# Designing a minibinder against a flavodoxin

The surface this binder covers is made mostly of loops, where threonines and a serine sit beside a histidine, a tyrosine and several acidic side chains. It belongs to a flavodoxin from Idiomarinaceae, and the binder is a helical protein of 92 residues. All structures and effects on binding described here are computed predictions, not measurements.

Target sequence: MTNTIHILVGTTSGNTEALADHVQEILESHELSTEMHYEPTFDSLPKSGVWLIFLATHGAGDYADSMLDFYDVIAEANAPLLPDLSYAVCAIGESCYDTFCEAGRHCDEQLSILNATRLFERLEIDMMHDDPEQKATYWINQSIDKLRSYPHQ

Starting binder: SLSREEILEEAEELLEEVAELAEEKGVDPEEIRERLEEVRERFEKNFDLDPLDQGIYNAILRAAGSPELAKFLYNQAKPLFREFVRRVRRGR

The predicted pose of the binder on its target:
């Protein structure tokens, strides 16, 4: 049985989608099966395996509209525990704003509170100063082995 | 579909509407317009809707000086931003 990496994308624009698409191509080139979710809903996602999350920050540190349903579920006091889930987060923002990468940081912290396993450290991409493709490429290439051998397979 | 120049014109109209909303609630016109001009310049460079939305909130916050007022005004501006997004992106 091939384990599928679920790539969740929280963005209004094309730049974060393009970055997620780029990472998908890298993962597929390493023979890792992936599924893209551009408007993920919490209930539609498997609660085990791997979530790889690309999340741009909006407003006052908010998630993009495409992930508000997801946010509503994980942020509740009675959010379901996710003990069989592994994940990693790529946060995207601009460091000129006080709320830089807050959505991705919240997502990372909240999934950990819900007992999901962080496979590797959150990436924070500063669109003002970074080469996002180069930075994400390095991040994912360093993590291929962890994506092959995550817990609970 | 809209050209790059048309999208930039639509963004300028959006930011003008945001400025007017803020001014109606007592935010200093010179402060809000200066901050929103910075947002427009950033959007012209990066052409990215995510920081455009974040920039609108931050412009209001810096001009109003109150997180409570900024969140209130941002929530009133959000429908304008969503309509702008619908015009810029293909429908989904």
């Amino acid at each position: 049985m091939t384990n599928t990496i679920h790539i969740l994308v929280g963005t209004t624009s094309g730049n974060t989608e393009a970055l997620a698409d780029h990472v998908q191509e890298i993962l597929e080139s390493h023979e890792l099966s992936t599924e893209m979710h551009y408007e993920p809903t919490f209930d539609s996602l498997p609660k085990s395996g791997v979530w790889l999350i690309f999340l741009a920050t909006h407003g006052a540190g908010d998630y993009a509209d495409s992930m508000l349903d997801f946010y509503d579920v994980i942020a509740e006091a009675n959010a379901p525990l996710l003990p069989d889930l592994s994940y990693a987060v790529c946060a995207i923002g601009e460091s000129c704003y006080d709320t830089f990468c807050e959505a991705g940081r919240h997502c990372d912290e909240q999934l950990s509170i819900l007992n999901a396993t962080r496979l590797f450290e959150r990436l924070e991409i500063d669109m003002m100063h970074d080469d996002p493709e180069q930075k994400a490429t390095y991040w994912i290439n360093q993590s291929i082995d962890k994506l092959r051998s995550y817990p609970h397979q | 579909s809209l050209s790059r120049e048309e999208i930039l014109e639509e963004a300028e109209e959006l930011l003008e509407e945001v400025a007017e909303l803020a001014e109606e609630k007592g935010v200093d016109p010179e402060e809000i317009r200066e901050r929103l001009e910075e947002v427009r310049e950033r959007f012209e460079k990066n052409f990215d809707l995510d920081p455009l939305d974040q920039g609108i909130y931050n412009a209001i916050l810096r001009a109003a000086g109150s997180p409570e007022l900024a969140k209130f005004l941002y929530n009133q501006a959000k429908p304008l931003f969503r309509e702008f997004v619908r015009r810029v992106r293909r429908g989904r």

At the start, the binder's third helix lies against the target loops bearing Thr12, His58 and Tyr97, with the second and fourth helices adding contacts. Each round alters the current lead, meaning the best design so far.

1. Are L49M and D50L, in the third helix, bad news for binding? Yes, very bad news, the prediction says. Binder Leu49 rests against target Thr12, while binder Asp50 hydrogen-bonds to the target's Thr11, Ser13, His58 and Thr12 backbone. The variant cannot be placed reliably on the target. Leucine has no side-chain atoms to accept those bonds, which is a likely cause, though the methionine may contribute. The starting design remains the lead.

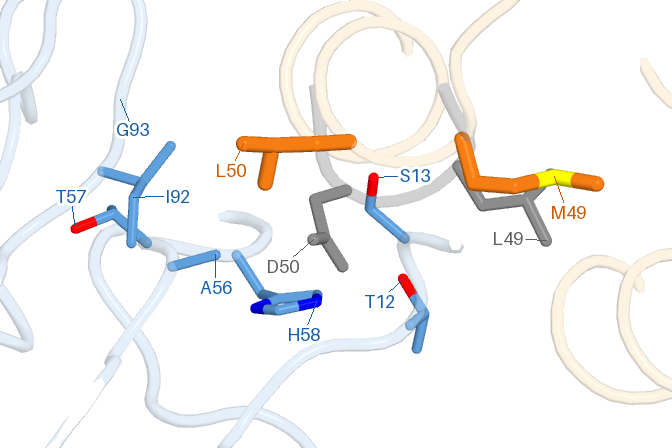
D50L and L49M near target Thr12, Ser13 and His58, with old side chains in gray, new ones in orange and target residues in blue. Here and below, any dashes link polar atoms that lie close in one sampled model; the text follows the consensus of the predictions, so the two can differ.

2. Is binding lost with Q54K in the third helix and K78M in the fourth? Yes, predicted binding declines sharply. Binder Gln54 lies against target Thr57, His58 and Tyr97 and hydrogen-bonds to target Thr99, whereas binder Lys78 only grazes target Asp65. No dependable complex emerges after the replacements. A positive charge may suit the site around position 54 poorly, but the two effects cannot be separated, and both replacements are dropped.

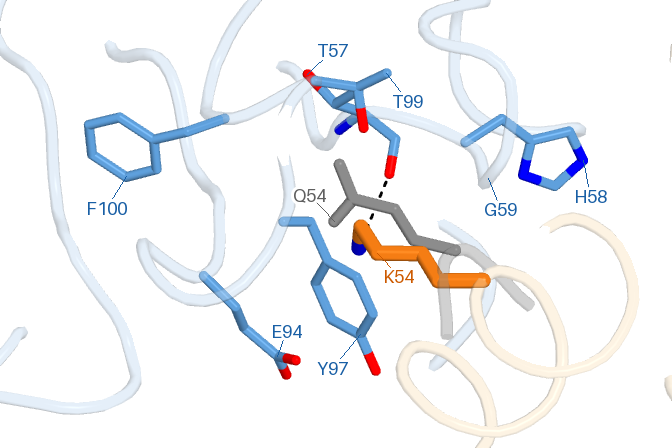
Q54K among target Thr57, His58, Tyr97 and Thr99.

3. With N75R, in the fourth helix, is binding tightened or loosened? Tightened, by the look of the model. Neither the asparagine nor the arginine keeps a consistent contact with the target here, so contacts do not explain the gain. General attraction between an added positive charge and an acidic target is one possibility. N75R is carried forward.

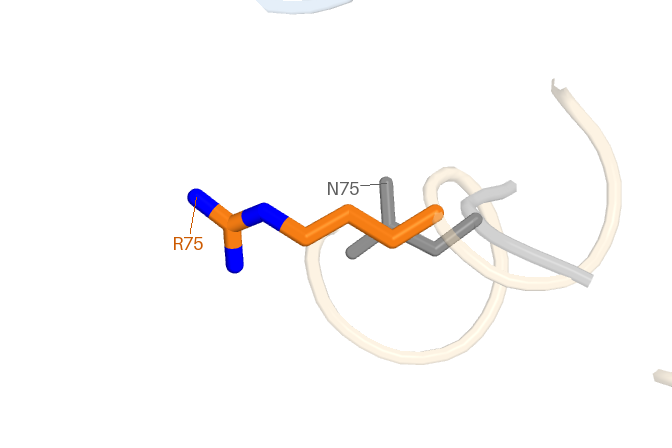
N75R on the binder, with no target residue near enough to be drawn.

4. May I ask whether N46H in the second helix and V85M in the fourth are bad news? Yes, the computed result is far worse. In the current lead, Asn46 hydrogen-bonds to target Glu94 and Val85 touches target Thr12. The variant has no trustworthy placement from which to read new contacts. Histidine might miss the bond, or the longer methionine might crowd the threonine. Neither is kept.

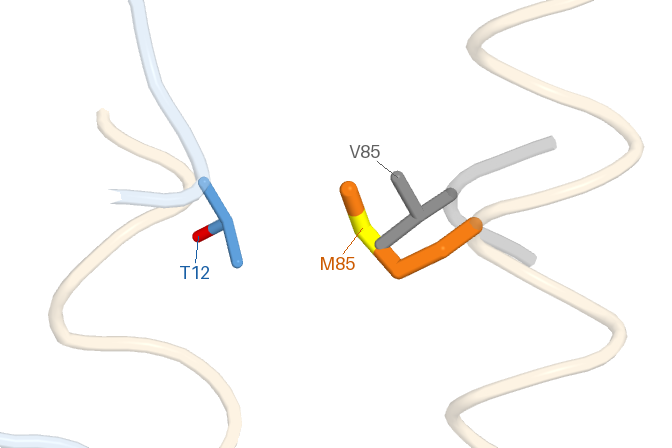
V85M beside target Thr12.

5. Is binding lost with Q54E? No, it is predicted to improve. In the current lead, Gln54 touches target Tyr97 and hydrogen-bonds to target Thr99. Glutamate does both and also meets target Thr57 and His58, as glutamine does in the starting model. Elsewhere, binder Asp50 gains contact with target Thr12, binder Tyr57 reaches target Thr99, and binder Asn58 bonds to the backbone of target Asp98. Glutamate has nearly the shape of glutamine but is a stronger hydrogen-bond acceptor, which may seat the helix better. Q54E joins the lead.

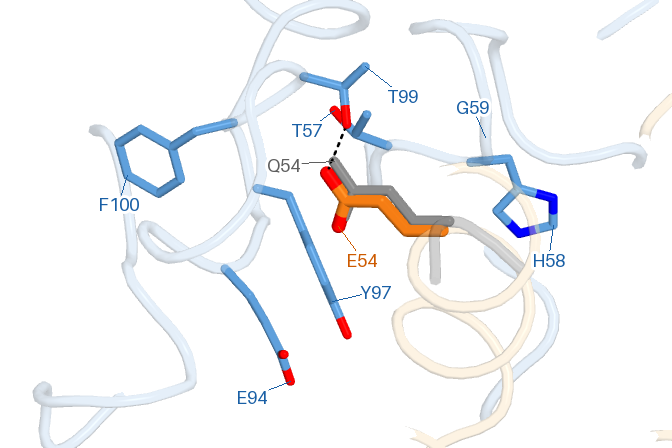
Q54E with target Thr57, His58, Tyr97 and Thr99 around it.

6. With D53Q in the third helix and V85Q in the fourth, does the grip tighten or loosen? It loosens greatly in the prediction. Binder Asp53 leans on target His58 and bonds to the backbone of target Gly59. Glutamine stays against the histidine but bonds to target Thr12 and His58 instead, while binder Gln85 touches target Thr12 as valine does. The binder's Arg75 loses a salt bridge that it makes by now with target Asp62, and its Lys78 trades a hydrogen bond to target His58 for a salt bridge with target Asp65. The new bonds apparently fail to repay those displaced, and the pair is discarded.

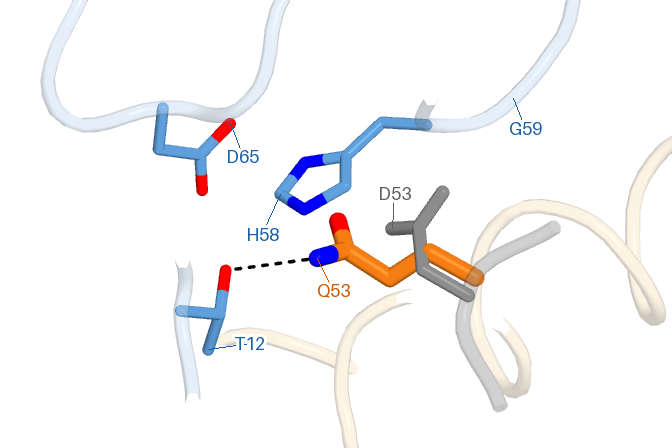
D53Q near target Thr12, His58, Gly59 and Asp65.

7. Are D48M, in the loop before the third helix, and R62M, within that helix, bad news? Yes, binding is expected to weaken. Binder Asp48 hydrogen-bonds to target Ser13 and Asn15, whereas methionine merely rests on target Asn15 and Met127. Binder Arg62 bonds to the backbone of target Cys96, and its replacement finds no lasting partner. The bond from binder Asn46 to target Glu94 also disappears. Giving up polar links at both ends of the helix probably costs more than the new packing returns, so the lead stands.

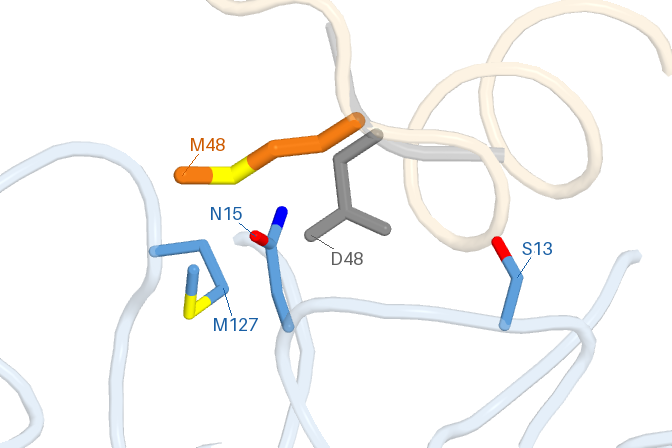
D48M beside target Ser13, Asn15 and Met127.

8. Is binding lost with R42E, in the second helix, together with E54I? Yes, modelled binding falls steeply. Binder Arg42 forms a salt bridge with target Glu94, while glutamate there makes no stable contact and may be repelled. Binder Ile54 sits against target His58, Gly59 and Tyr97 but cannot make the side-chain hydrogen bond to target Thr99. Binder Asn46 also lets go of target Glu94. Either replacement could account for the decline, and neither is retained.

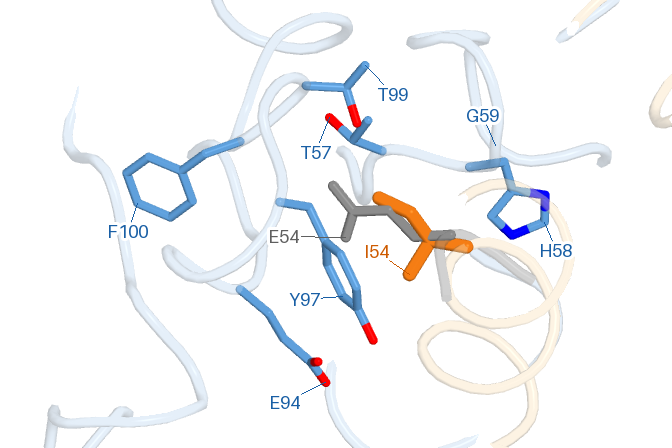
E54I among target His58, Gly59, Tyr97 and Thr99.

9. With L49M and Y57I, both in the third helix, is binding tightened or loosened? Much loosened, going by the model, which finds no convincing arrangement for the complex. In the lead, Leu49 touches target Thr12 and Ser13, and Tyr57 covers target Gly59, Ala60 and Thr99. A flat ring can lie along the exposed backbone at a glycine, which branched isoleucine may do poorly, although L49M could share the blame. The lead is unchanged.

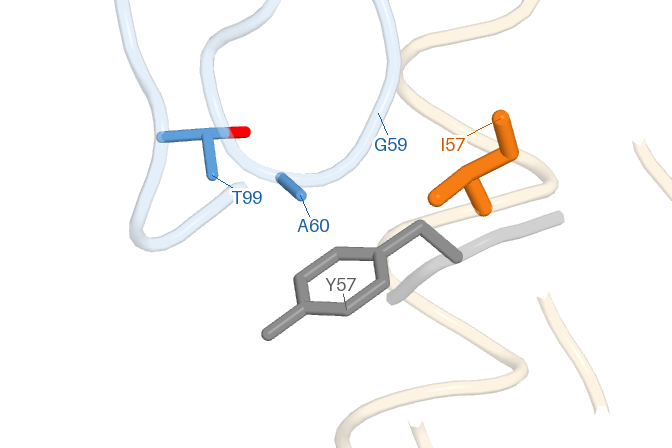
Y57I, laid onto the earlier design's pose, near target Gly59, Ala60 and Thr99.

10. Might E34R in the second helix and N58S in the third be bad news? No, they are good news for predicted binding. Binder position 34 has no regular contact with the target before or after. Binder Ser58 still touches target Tyr97 but lacks the asparagine's hydrogen bonds to target Thr99 and the Asp98 backbone, so the contacts do not explain the improvement. A more positive binder may suit the acidic target, or the smaller serine may fit more easily. Both replacements enter the lead.

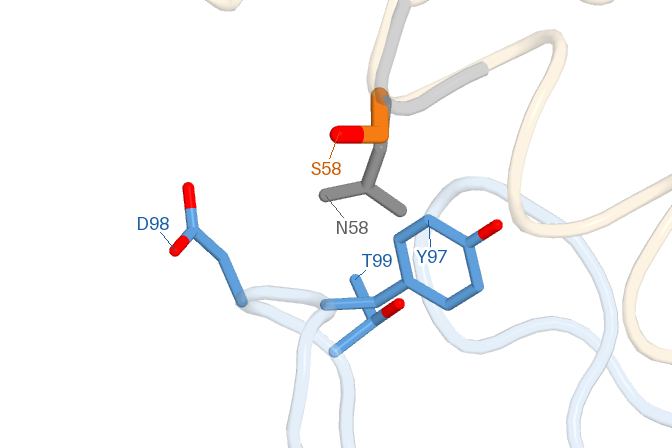
N58S beside target Tyr97, Asp98 and Thr99.

11. Is binding lost with D50L and Y57F? Yes, it declines heavily in the prediction, leaving the binder's position uncertain. Phenylalanine preserves the ring that binder Tyr57 sets against target Gly59, Ala60 and Thr99. Leucine, however, removes the carboxylate that binder Asp50 offers to the target's Thr11, His58 and Thr12 backbone. That makes D50L the likelier culprit on chemical grounds, without showing that the tyrosine's hydroxyl is dispensable. Both are set aside.

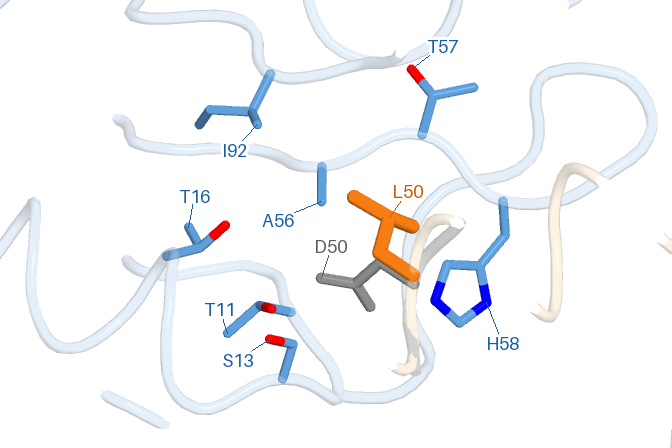
D50L, laid onto the earlier design's pose, among target Thr11, Ser13, Ala56 and His58.

12. With K78Y alone, is binding tightened or loosened? Loosened considerably, by the look of the prediction. Binder Lys78 hydrogen-bonds to target His58, whereas tyrosine bonds to target Asp65. Binder Asp53 picks up a bond to the histidine, but binder Glu54 loses contact with it. Binder Asp50 also stops packing against target Thr12, and binder Tyr74 loses its bond to the backbone of target Gly59. The bulky ring seems to unsettle its neighbours, and lysine stays.

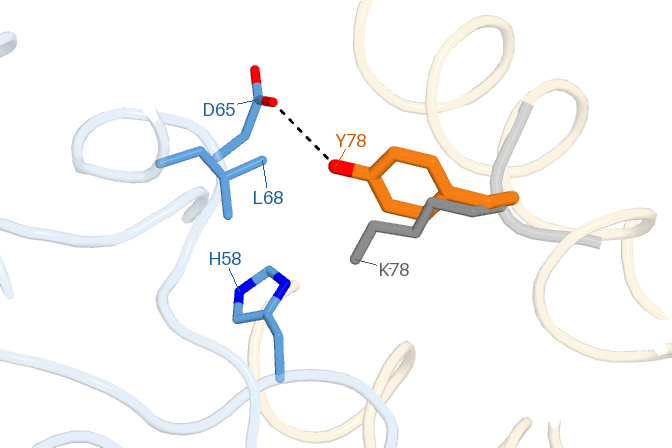
K78Y near target His58, Asp65 and Leu68.

13. Are D50M and P51I, early in the third helix, bad news? Yes, computed binding is far poorer, and no reliable docked structure results. Binder Asp50 nestles among target Thr11, Thr12, Ser13, Ala56 and His58, and binder Pro51 touches target Glu94. Methionine, like leucine, would presumably leave the hydrogen-bond donors of this pocket unsatisfied, while removing proline may alter how the helix begins. Neither is adopted.

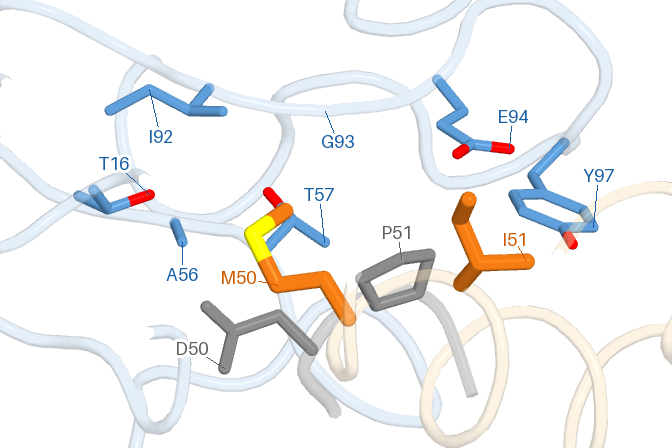
D50M and P51I near target Thr16, Ala56, Glu94 and Tyr97.

14. Is binding lost with K78N? Yes, predicted binding declines, though less than with tyrosine. Asparagine is polar but probably too short to reach target His58 as lysine does, and it makes no persistent contact. Once again, binder Asp53 gains a bond to that histidine while binder Glu54 slips away from it. The lead keeps Lys78, whose length and charge may both matter.

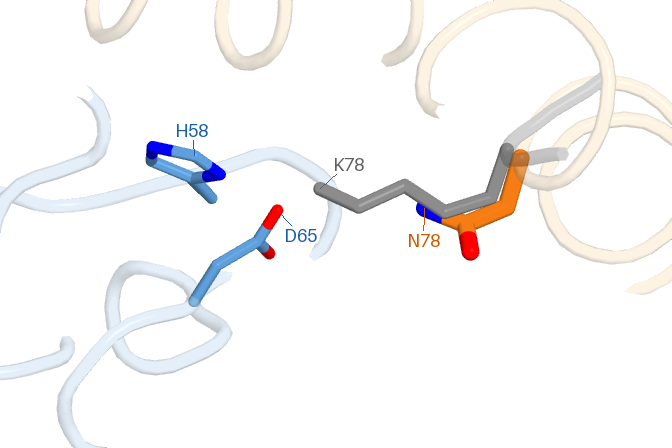
K78N with target His58 and Asp65.

15. With I7T, in the first helix, and Y57I, is binding tightened or loosened? Greatly loosened, the model suggests, and the variant finds no clear seat on the target. Binder Ile7 has no steady target contact, though threonine there might weaken the binder's own fold. Y57I again removes the ring from target Gly59, Ala60 and Thr99. Its presence in two poor pairings casts suspicion on it without isolating its effect. The lead holds.

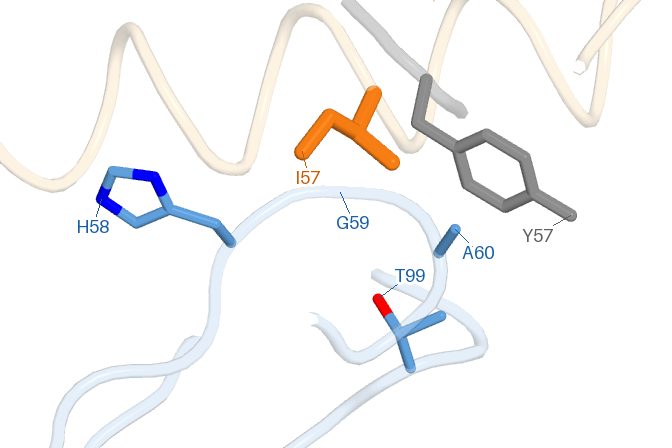
Y57I, laid onto the earlier design's pose, beside target His58, Gly59, Ala60 and Thr99.

The best design overall carries E34R, Q54E, N58S and N75R. It is predicted to bind far better than the start, and its interface is modelled with confidence.

Final binder: SLSREEILEEAEELLEEVAELAEEKGVDPEEIRRRLEEVRERFEKNFDLDPLDEGIYSAILRAAGSPELAKFLYRQAKPLFREFVRRVRRGR

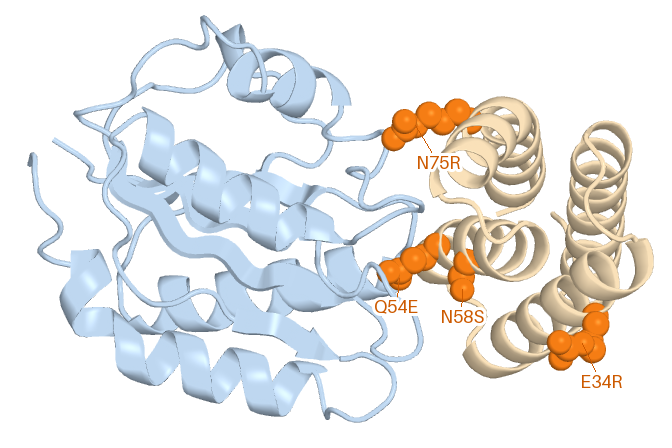
The whole final complex, with the target in pale blue, the binder in pale orange and the side chains that differ from the start as orange spheres.

What does this target want from a binder? The predictions favor a third helix that presents carboxylates to the target's loops: Asp50 for target Thr11, Thr12 and His58, Asp53 for the backbone of target Gly59, and Glu54 for target Thr99. Beside them, they favor an aromatic ring at binder position 57 over target Gly59 and Ala60, and they accept a small serine at 58 against target Tyr97.

Around this centre, the favored design uses long, positive side chains, with Arg42 facing target Glu94, Arg75 facing target Asp62, Lys78 facing target His58 and the untested Arg82 facing target Asp65. Binder Asn46 and Asp48 add hydrogen bonds. The evidence is cleanest for Glu54, Arg75 and Lys78, where single replacements isolate the effect. On the whole, the predictions argue against exchanging polar anchors for hydrophobic side chains, especially at binder position 50, against placing an acid opposite target Glu94, and against a short or bulky substitute for binder Lys78.